# Minibinder variants against an Acidithiobacillus isochorismatase hydrolase

Target, isochorismatase hydrolase from Acidithiobacillus: MSQRNGLVVIDLQFGFSPDAGLVESIRDVARDYAVVVATRFCSLPDSLFRLRLGDGHDGGAIIDVGHSLIVDKPGYGLDQTAITALREFDVDEWGLVGSRTGACIMACAFSLWDAGIPFHVLHELCAVENGSLRDATEMILQRQFGQ

Starting minibinder, 73 residues: PITAEEFRRRLLAASPHVASVTVREELNEARGNALRYHAEVRFKRSPFAVVFLRPPDDEELIEAAFRIVRRLQ

This is the structural model for those sequences.
Amino acid sequence: MSQRNGLVVIDLQFGFSPDAGLVESIRDVARDYAVVVATRFCSLPDSLFRLRLGDGHDGGAIIDVGHSLIVDKPGYGLDQTAITALREFDVDEWGLVGSRTGACIMACAFSLWDAGIPFHVLHELCAVENGSLRDATEMILQRQFGQ
Amino acid sequence: PITAEEFRRRLLAASPHVASVTVREELNEARGNALRYHAEVRFKRSPFAVVFLRPPDDEELIEAAFRIVRRLQ
Repeated sequence: MSQRNGLVVIDLQFGFSPDAGLVESIRDVARDYAVVVATRFCSLPDSLFRLRLGDGHDGGAIIDVGHSLIVDKPGYGLDQTAITALREFDVDEWGLVGSRTGACIMACAFSLWDAGIPFHVLHELCAVENGSLRDATEMILQRQFGQ
Repeated sequence: PITAEEFRRRLLAASPHVASVTVREELNEARGNALRYHAEVRFKRSPFAVVFLRPPDDEELIEAAFRIVRRLQ
């Protein structure tokens, strides 16, 4: 049975200084996907990101990994614009990669779940702040989604 | 293959909610410097853009862009 997979690359932006090895791994893996969508984190001026975490929470330019679509993402999770875009592709299941495991990755996983979009997280292709957050995120996703 | 001007025109016409479309040509270094369009679409009620990166001869991806824009508000 043939399966058509897509890849969502979360917030892989120059301003967040992602590990070069991670970037190269994502770029290599992306070649195997029918559709690659990138999100660009871009907080609003009035957002809690700006108010509580300060200026400079814009990651800047997207790192090119062979994506065919960029969607601005003002929050941790995927908004209706991103969800609508993903639904228009003929994709059976989406892989989720990028940054960061215990933040945007977790939030985007819940976004996809709530939208009824089949997905899986490629944890080895997600940037982590530390191993405890990776372990916690993996446990939560396993318990909640059976991943 | 669709021209850049025709792509821009059809994206702009795809929805009354589209405020502007800017299309430029660029080379896709990851694909042997093949030509692709960089099409930035902005909507009247959003400060954010959606950017389509499409080879001019990829009918599926070109048509998908119009469907996506039609669905967005």

All structures and binding outcomes here were computed, and none was tested by experiment.

## The tail, the Phe48 loop, strand 3 and helix 2

Step 1 made L72F in the binder's tail, where Leu72 rested against target Thr81 and Thr84. The takeaway for L72F was that predicted binding deteriorated, leaving the starting design as the incumbent. The variant could not be placed reliably on the target; perhaps the ring was too bulky for the surface formed by the threonines.

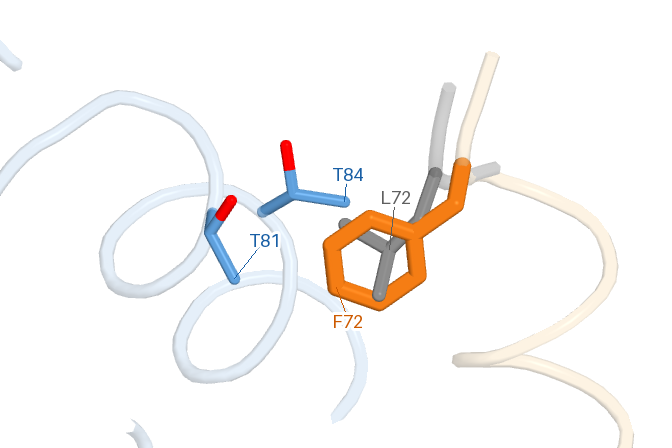
L72F beside target Thr81 and Thr84, with the old side chain gray, the new one orange and target residues blue. Here and below, any dashes link polar atoms that lie close in one sampled model; the discussion ignores those that don't recur across predictions.

Step 2 made F48R+L53F. Binder loop residue Phe48 lay against target Cys42, Leu44, Asp72 and Pro74, while Leu53 in strand 3 touched target His67, Ser68 and Ile70 and paired backbones with Ser68. The variant's predicted affinity sank far below the incumbent's. No dependable pose emerged, and either edit could have disrupted hydrophobic packing.

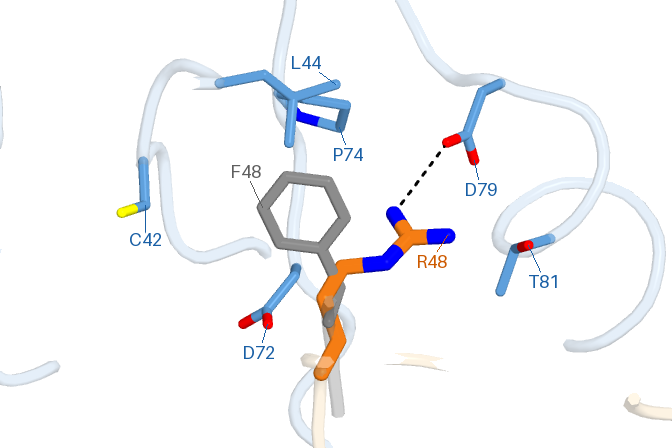
F48R with target Cys42, Leu44, Asp72 and Pro74.

Step 3 made L61K in helix 2, where binder Leu61 only grazed target Ser68 and Phe89. Set against the incumbent, L61K underperformed in the prediction. Its placement was uncertain. Such light contacts explained little, though a charge here may have unsettled the helix's own packing.

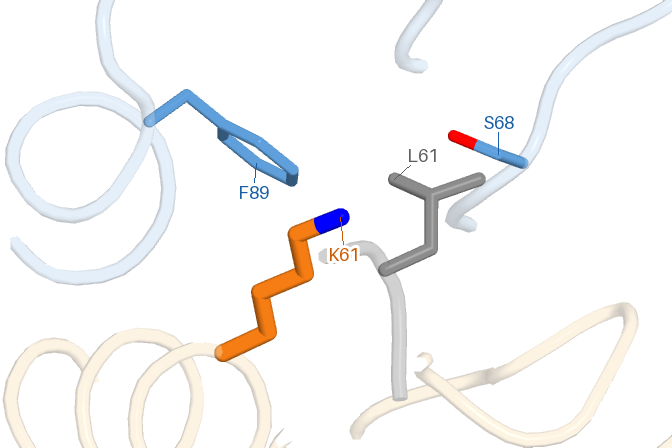
L61K laid onto the earlier design's pose, near target Ser68 and Phe89.

Step 4 made F48Y+I68G, adding a hydroxyl to the ring beside target Pro74 and removing a helix 2 side chain that touched target Ala85, Glu88 and Phe89. For this binder, the pair greatly hindered predicted binding. There was no trustworthy pose. Glycine plausibly cost both packing and helix stability, but its share could not be separated from the tyrosine's.

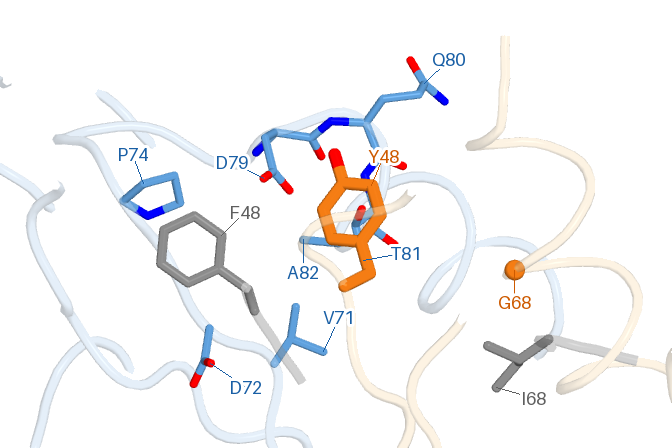
F48Y+I68G laid onto the earlier design's pose, near target Asp72, Pro74, Asp79 and Thr81.

## Around target Glu88 and along strand 3

Step 5 made R71S in helix 2, where binder Arg71 leaned on target Glu88 and formed a salt bridge with it. In summary, R71S was predicted to be about neutral, and it was not kept. Ser71 still touched Glu88 and hydrogen-bonded to it, which may have offset the lost charge pair.

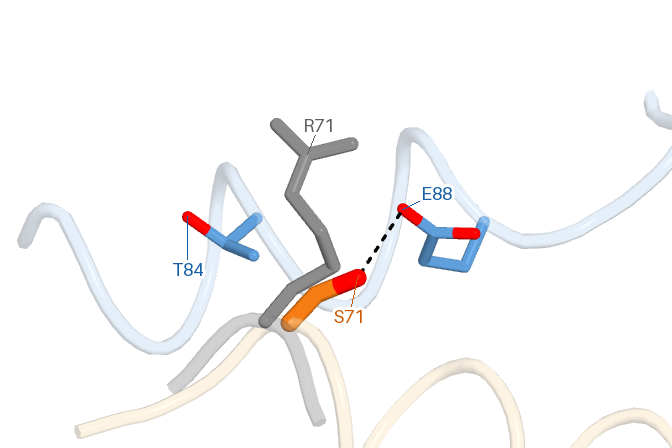
R71S beside target Thr84 and Glu88.

Step 6 made F48V+F52R, replacing the loop ring beside target Leu44 and Pro74 and the strand 3 ring that covered target Leu69. The takeaway was weaker predicted binding. The complex could not be modelled with confidence. Losing nonpolar surface was a likely cause, although neither edit was isolated.

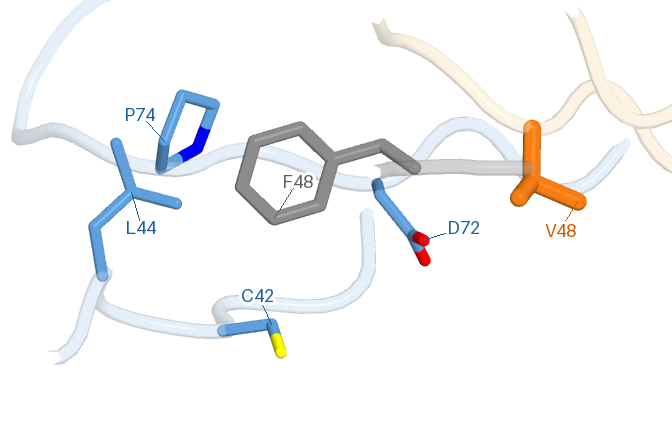
F48V laid onto the earlier design's pose, with target Cys42, Leu44, Asp72 and Pro74.

Step 7 made R71K, exchanging the arginine paired with target Glu88 for another positive residue. The variant's predicted affinity rose above the incumbent's, and R71K was carried forward. Binder Lys71 kept both the packing and the salt bridge. Its slimmer tip may have fitted more easily, but the contacts did not explain the gain.

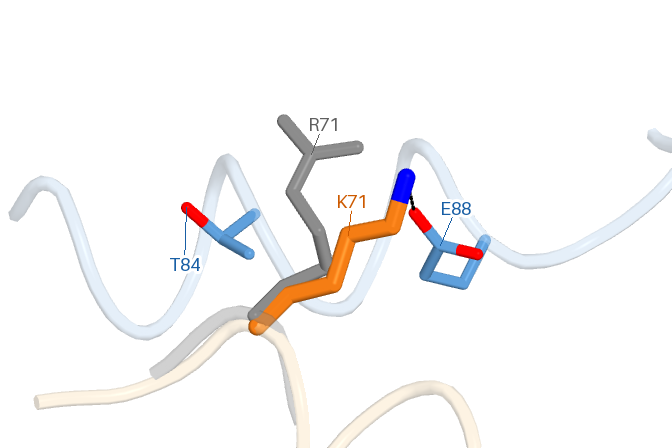
R71K beside target Thr84 and Glu88.

Step 8 made L53S+K71S, shortening the leucine on target His67, Ser68 and Ile70 and the lysine paired with target Glu88. This set of edits was computed to underperform the new incumbent. No reliable pose was found. Serines would supply neither the nonpolar bulk nor the charge, and either loss may have mattered.

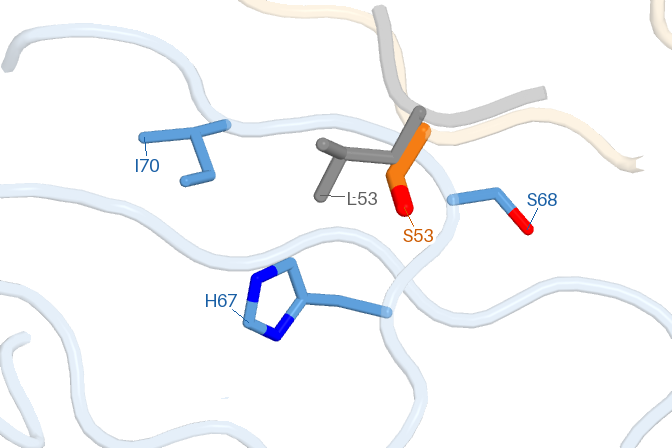
L53S with target His67, Ser68 and Ile70.

## Strand 3 and the loop before it

Step 9 made L53F alone, enlarging the binder side chain that sat against target His67, Ser68 and Ile70. For this binder, L53F severely hindered predicted binding. Its position on the target was unresolved. A rigid ring probably crowded the paired strands, which could also account for much of the loss in step 2.

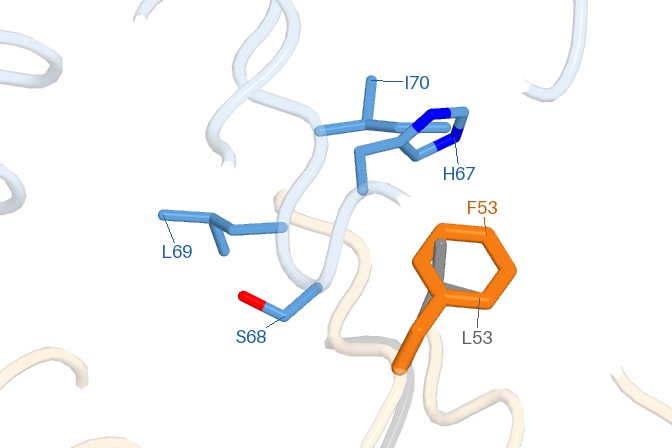
L53F with target His67, Ser68, Leu69 and Ile70.

Step 10 made F48R alone, removing the ring that touched target Cys42, Leu44, Asp72 and Pro74. In summary, F48R was a predicted setback. Binder Arg48 still touched target Asp72 and Pro74, and added a salt bridge to Asp79 and a hydrogen bond to Thr81. These polar links apparently did not repay the lost packing on target Cys42 and Leu44.

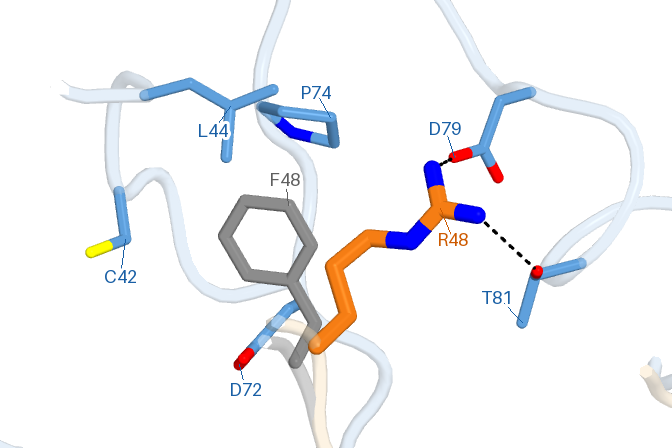
F48R with target Cys42, Leu44, Asp72, Pro74, Asp79 and Thr81.

Step 11 made F52H, where binder Phe52 covered target Leu69. The takeaway for F52H was a decline in modelled binding. His52 hydrogen-bonded to target Arg40 and both touched and paired backbones with target Ile70. Binder Leu53 reached target Leu69 and binder Arg54 engaged target Asp64 and His67, but binder Phe48 and Ala49 lost their hold on target Asp72. The more polar ring seemed to shift the strand at the loop's expense.

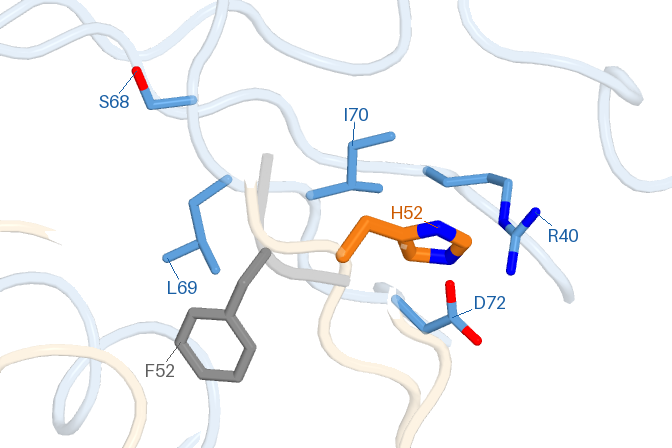
F52H with target Arg40, Leu69, Ile70 and Asp72.

Step 12 made L53P, at the leucine that paired backbones with target Ser68 and also touched His67 and Ile70. The variant's expected affinity fell below the incumbent's. Binder Pro53 touched only Ser68, without the hydrogen bond, and binder Arg54 stopped packing there. Proline lacks a backbone NH and suits strands poorly, which likely weakened the pairing.

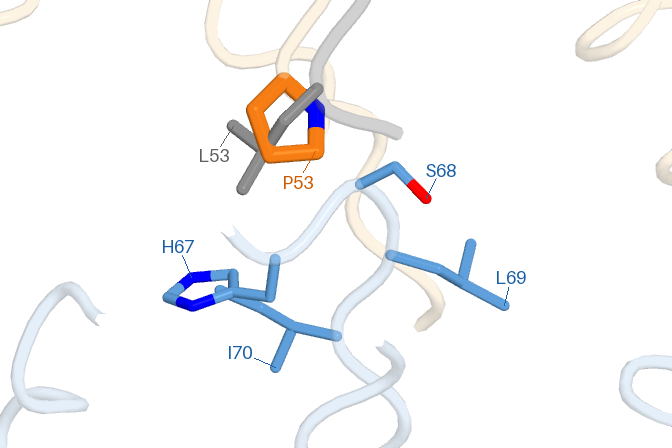
L53P with target His67, Ser68, Leu69 and Ile70.

Step 13 made V51Q in strand 3, where binder Val51 lay against target Ile70 and shared a backbone hydrogen bond with it. V51Q far outperformed the incumbent in the prediction and was carried forward with R71K. Gln51 kept the same contacts. Elsewhere, binder Glu60 regained the starting design's salt bridge to target Arg4, binder Ala64 met target Phe89, and binder Ala49 lost its backbone pairing with target Asp72. Helix 2 may have seated better, but the local contacts did not explain so large a gain.

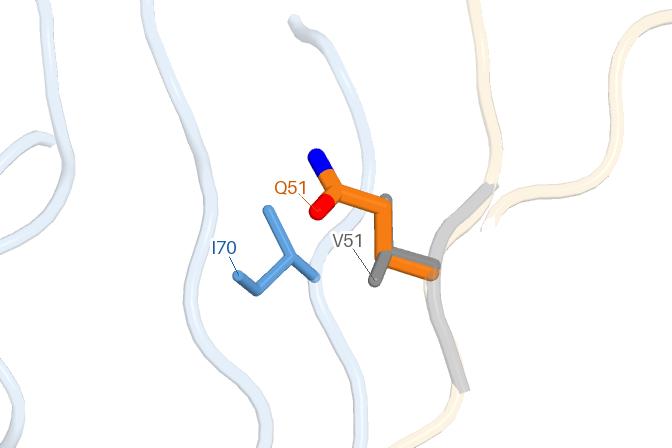
V51Q beside target Ile70.

## The helix 2 face and both ends of strand 3

Step 14 made E60W, replacing the helix 2 glutamate that bridged to target Arg4. In summary, E60W was a setback for computed binding. Binder Trp60 spread over target Arg4, Ala34, Val35 and Phe89, and the backbone of binder Ala30 gained a hydrogen bond to target Arg31. The charge pair was apparently worth more than the broader contact.

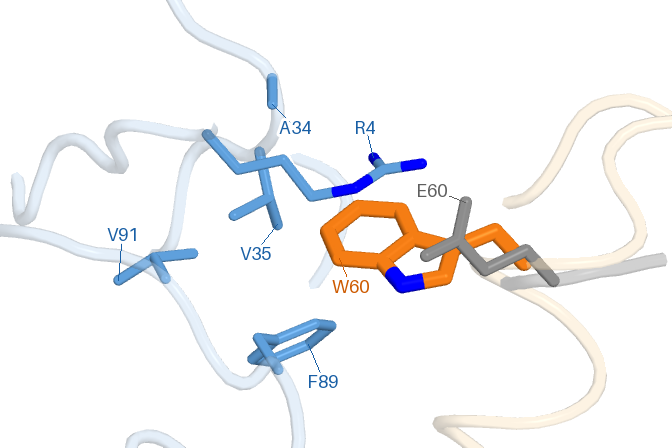
E60W with target Arg4, Ala34, Val35 and Phe89.

Step 15 made L53Y, where binder Leu53 now touched target His67, Ser68, Leu69 and Ile70. The takeaway for L53Y was that predicted binding deteriorated sharply. No credible pose resulted. As with phenylalanine, the site seemed too tight for an aromatic ring.

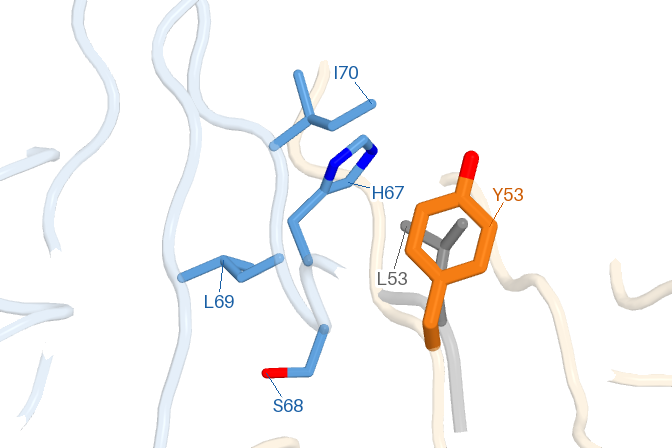
L53Y with target His67, Ser68, Leu69 and Ile70.

Step 16 made A49P+R54I. The backbone of binder loop residue Ala49 hydrogen-bonded to target Asp72, while Arg54 in strand 3 touched target Ser68 and bonded to its backbone. The variant's predicted affinity climbed above the incumbent's, and both edits were kept. Pro49 only brushed target Ile70 and Asp72, and Ile54 hardly reached Ser68, so the contacts did not explain the gain. Proline may have stiffened the loop, or isoleucine favored the strand, but neither was tried alone.

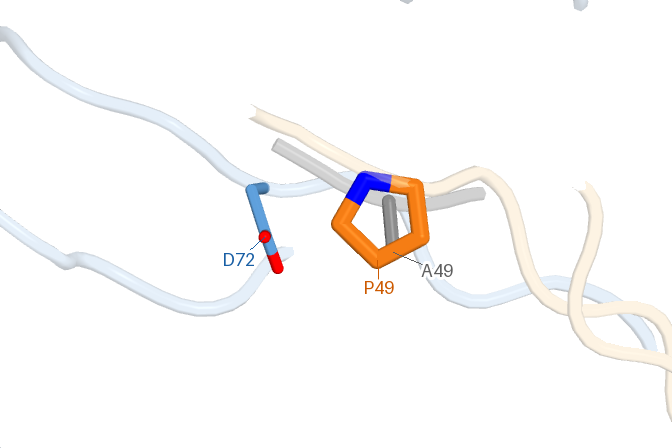
A49P beside target Asp72.

Step 17 made P49R+I68W, changing the proline that skimmed target Ile70 and Asp72 and the isoleucine seated on target Ala85, Glu88 and Phe89. This pair was predicted to underperform the incumbent by a wide margin. Binder Arg49 restored a backbone hydrogen bond to target Asp72 but came close to the like charge of target Arg40. Binder Trp68 left target Phe89, reached Leu69 and Val71, and hydrogen-bonded to Thr81 and Thr84, while binder Leu72 lost contact with Thr84. Repulsion, crowding or both may have outweighed the additions.

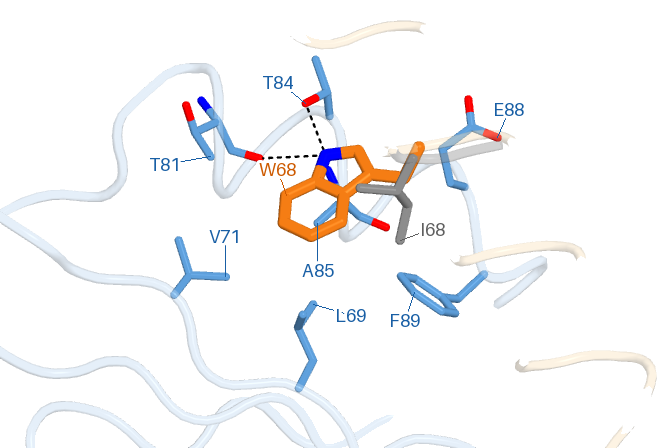
I68W with target Leu69, Val71, Thr81, Thr84, Ala85, Glu88 and Phe89.

Step 18 made F48R+L53A, replacing the ring on target Cys42, Leu44, Asp72 and Pro74 and the leucine spanning target His67 to Ile70. For this binder, the pair hindered predicted binding. Arg48 formed a salt bridge with target Asp72, but lost Leu44 and Pro74 and approached target Arg40. Ala53 kept only its packing and backbone bond with target Ser68. Thinner packing at either site, along with repulsion, probably contributed.

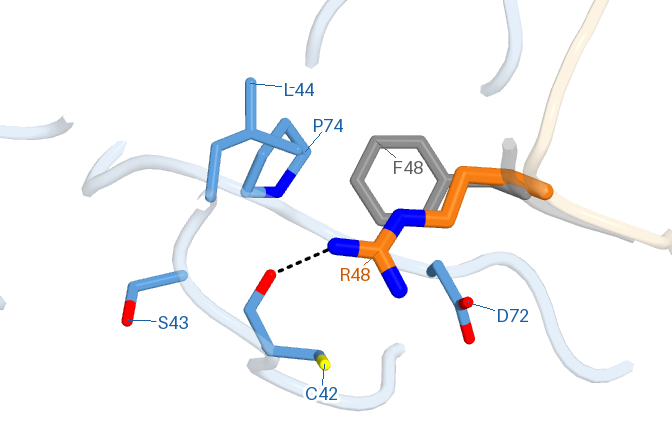
F48R with target Cys42, Ser43, Leu44, Asp72 and Pro74.

## The whole interface

The best design came from step 16 and carried A49P+V51Q+R54I+R71K. It was modelled with confidence, and its predicted binding ranked far above the start.

Final sequence: PITAEEFRRRLLAASPHVASVTVREELNEARGNALRYHAEVRFKRSPFPVQFLIPPDDEELIEAAFRIVRKLQ

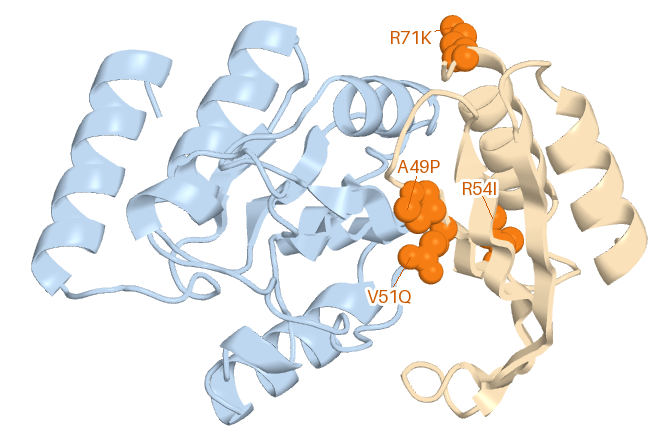
The final complex, with the target pale blue, the binder pale orange and side chains that differ from the start as orange spheres.

The predictions favored a binder strand paired with target Ser68 and Ile70 through the backbones of positions 53 and 51. Glutamine did much better than valine at 51, and phenylalanine at 52 suited target Leu69. Position 53 did best with leucine, a medium-sized aliphatic residue: proline was worse and aromatic rings far worse. In the adjoining loop, the models preferred Phe48 on target Cys42, Leu44 and Pro74, and Pro49 with Ile54 was favored as a pair despite little contact.

Along helix 2 and the tail, the favored design set Glu60 against target Arg4, Ile68 on target Ala85 and Phe89, and Leu72 on target Thr81 and Thr84. Binder Arg67 and Lys71 both paired with target Glu88. The predictions argued against arginine at 48, histidine at 52, tryptophan at 60, lysine at 61 and phenylalanine at 72. Glycine and tryptophan at 68 and arginine at 49 also looked unfavorable, though only within paired edits. Added contacts generally did not pay when they displaced existing hydrophobic packing or a charge pair.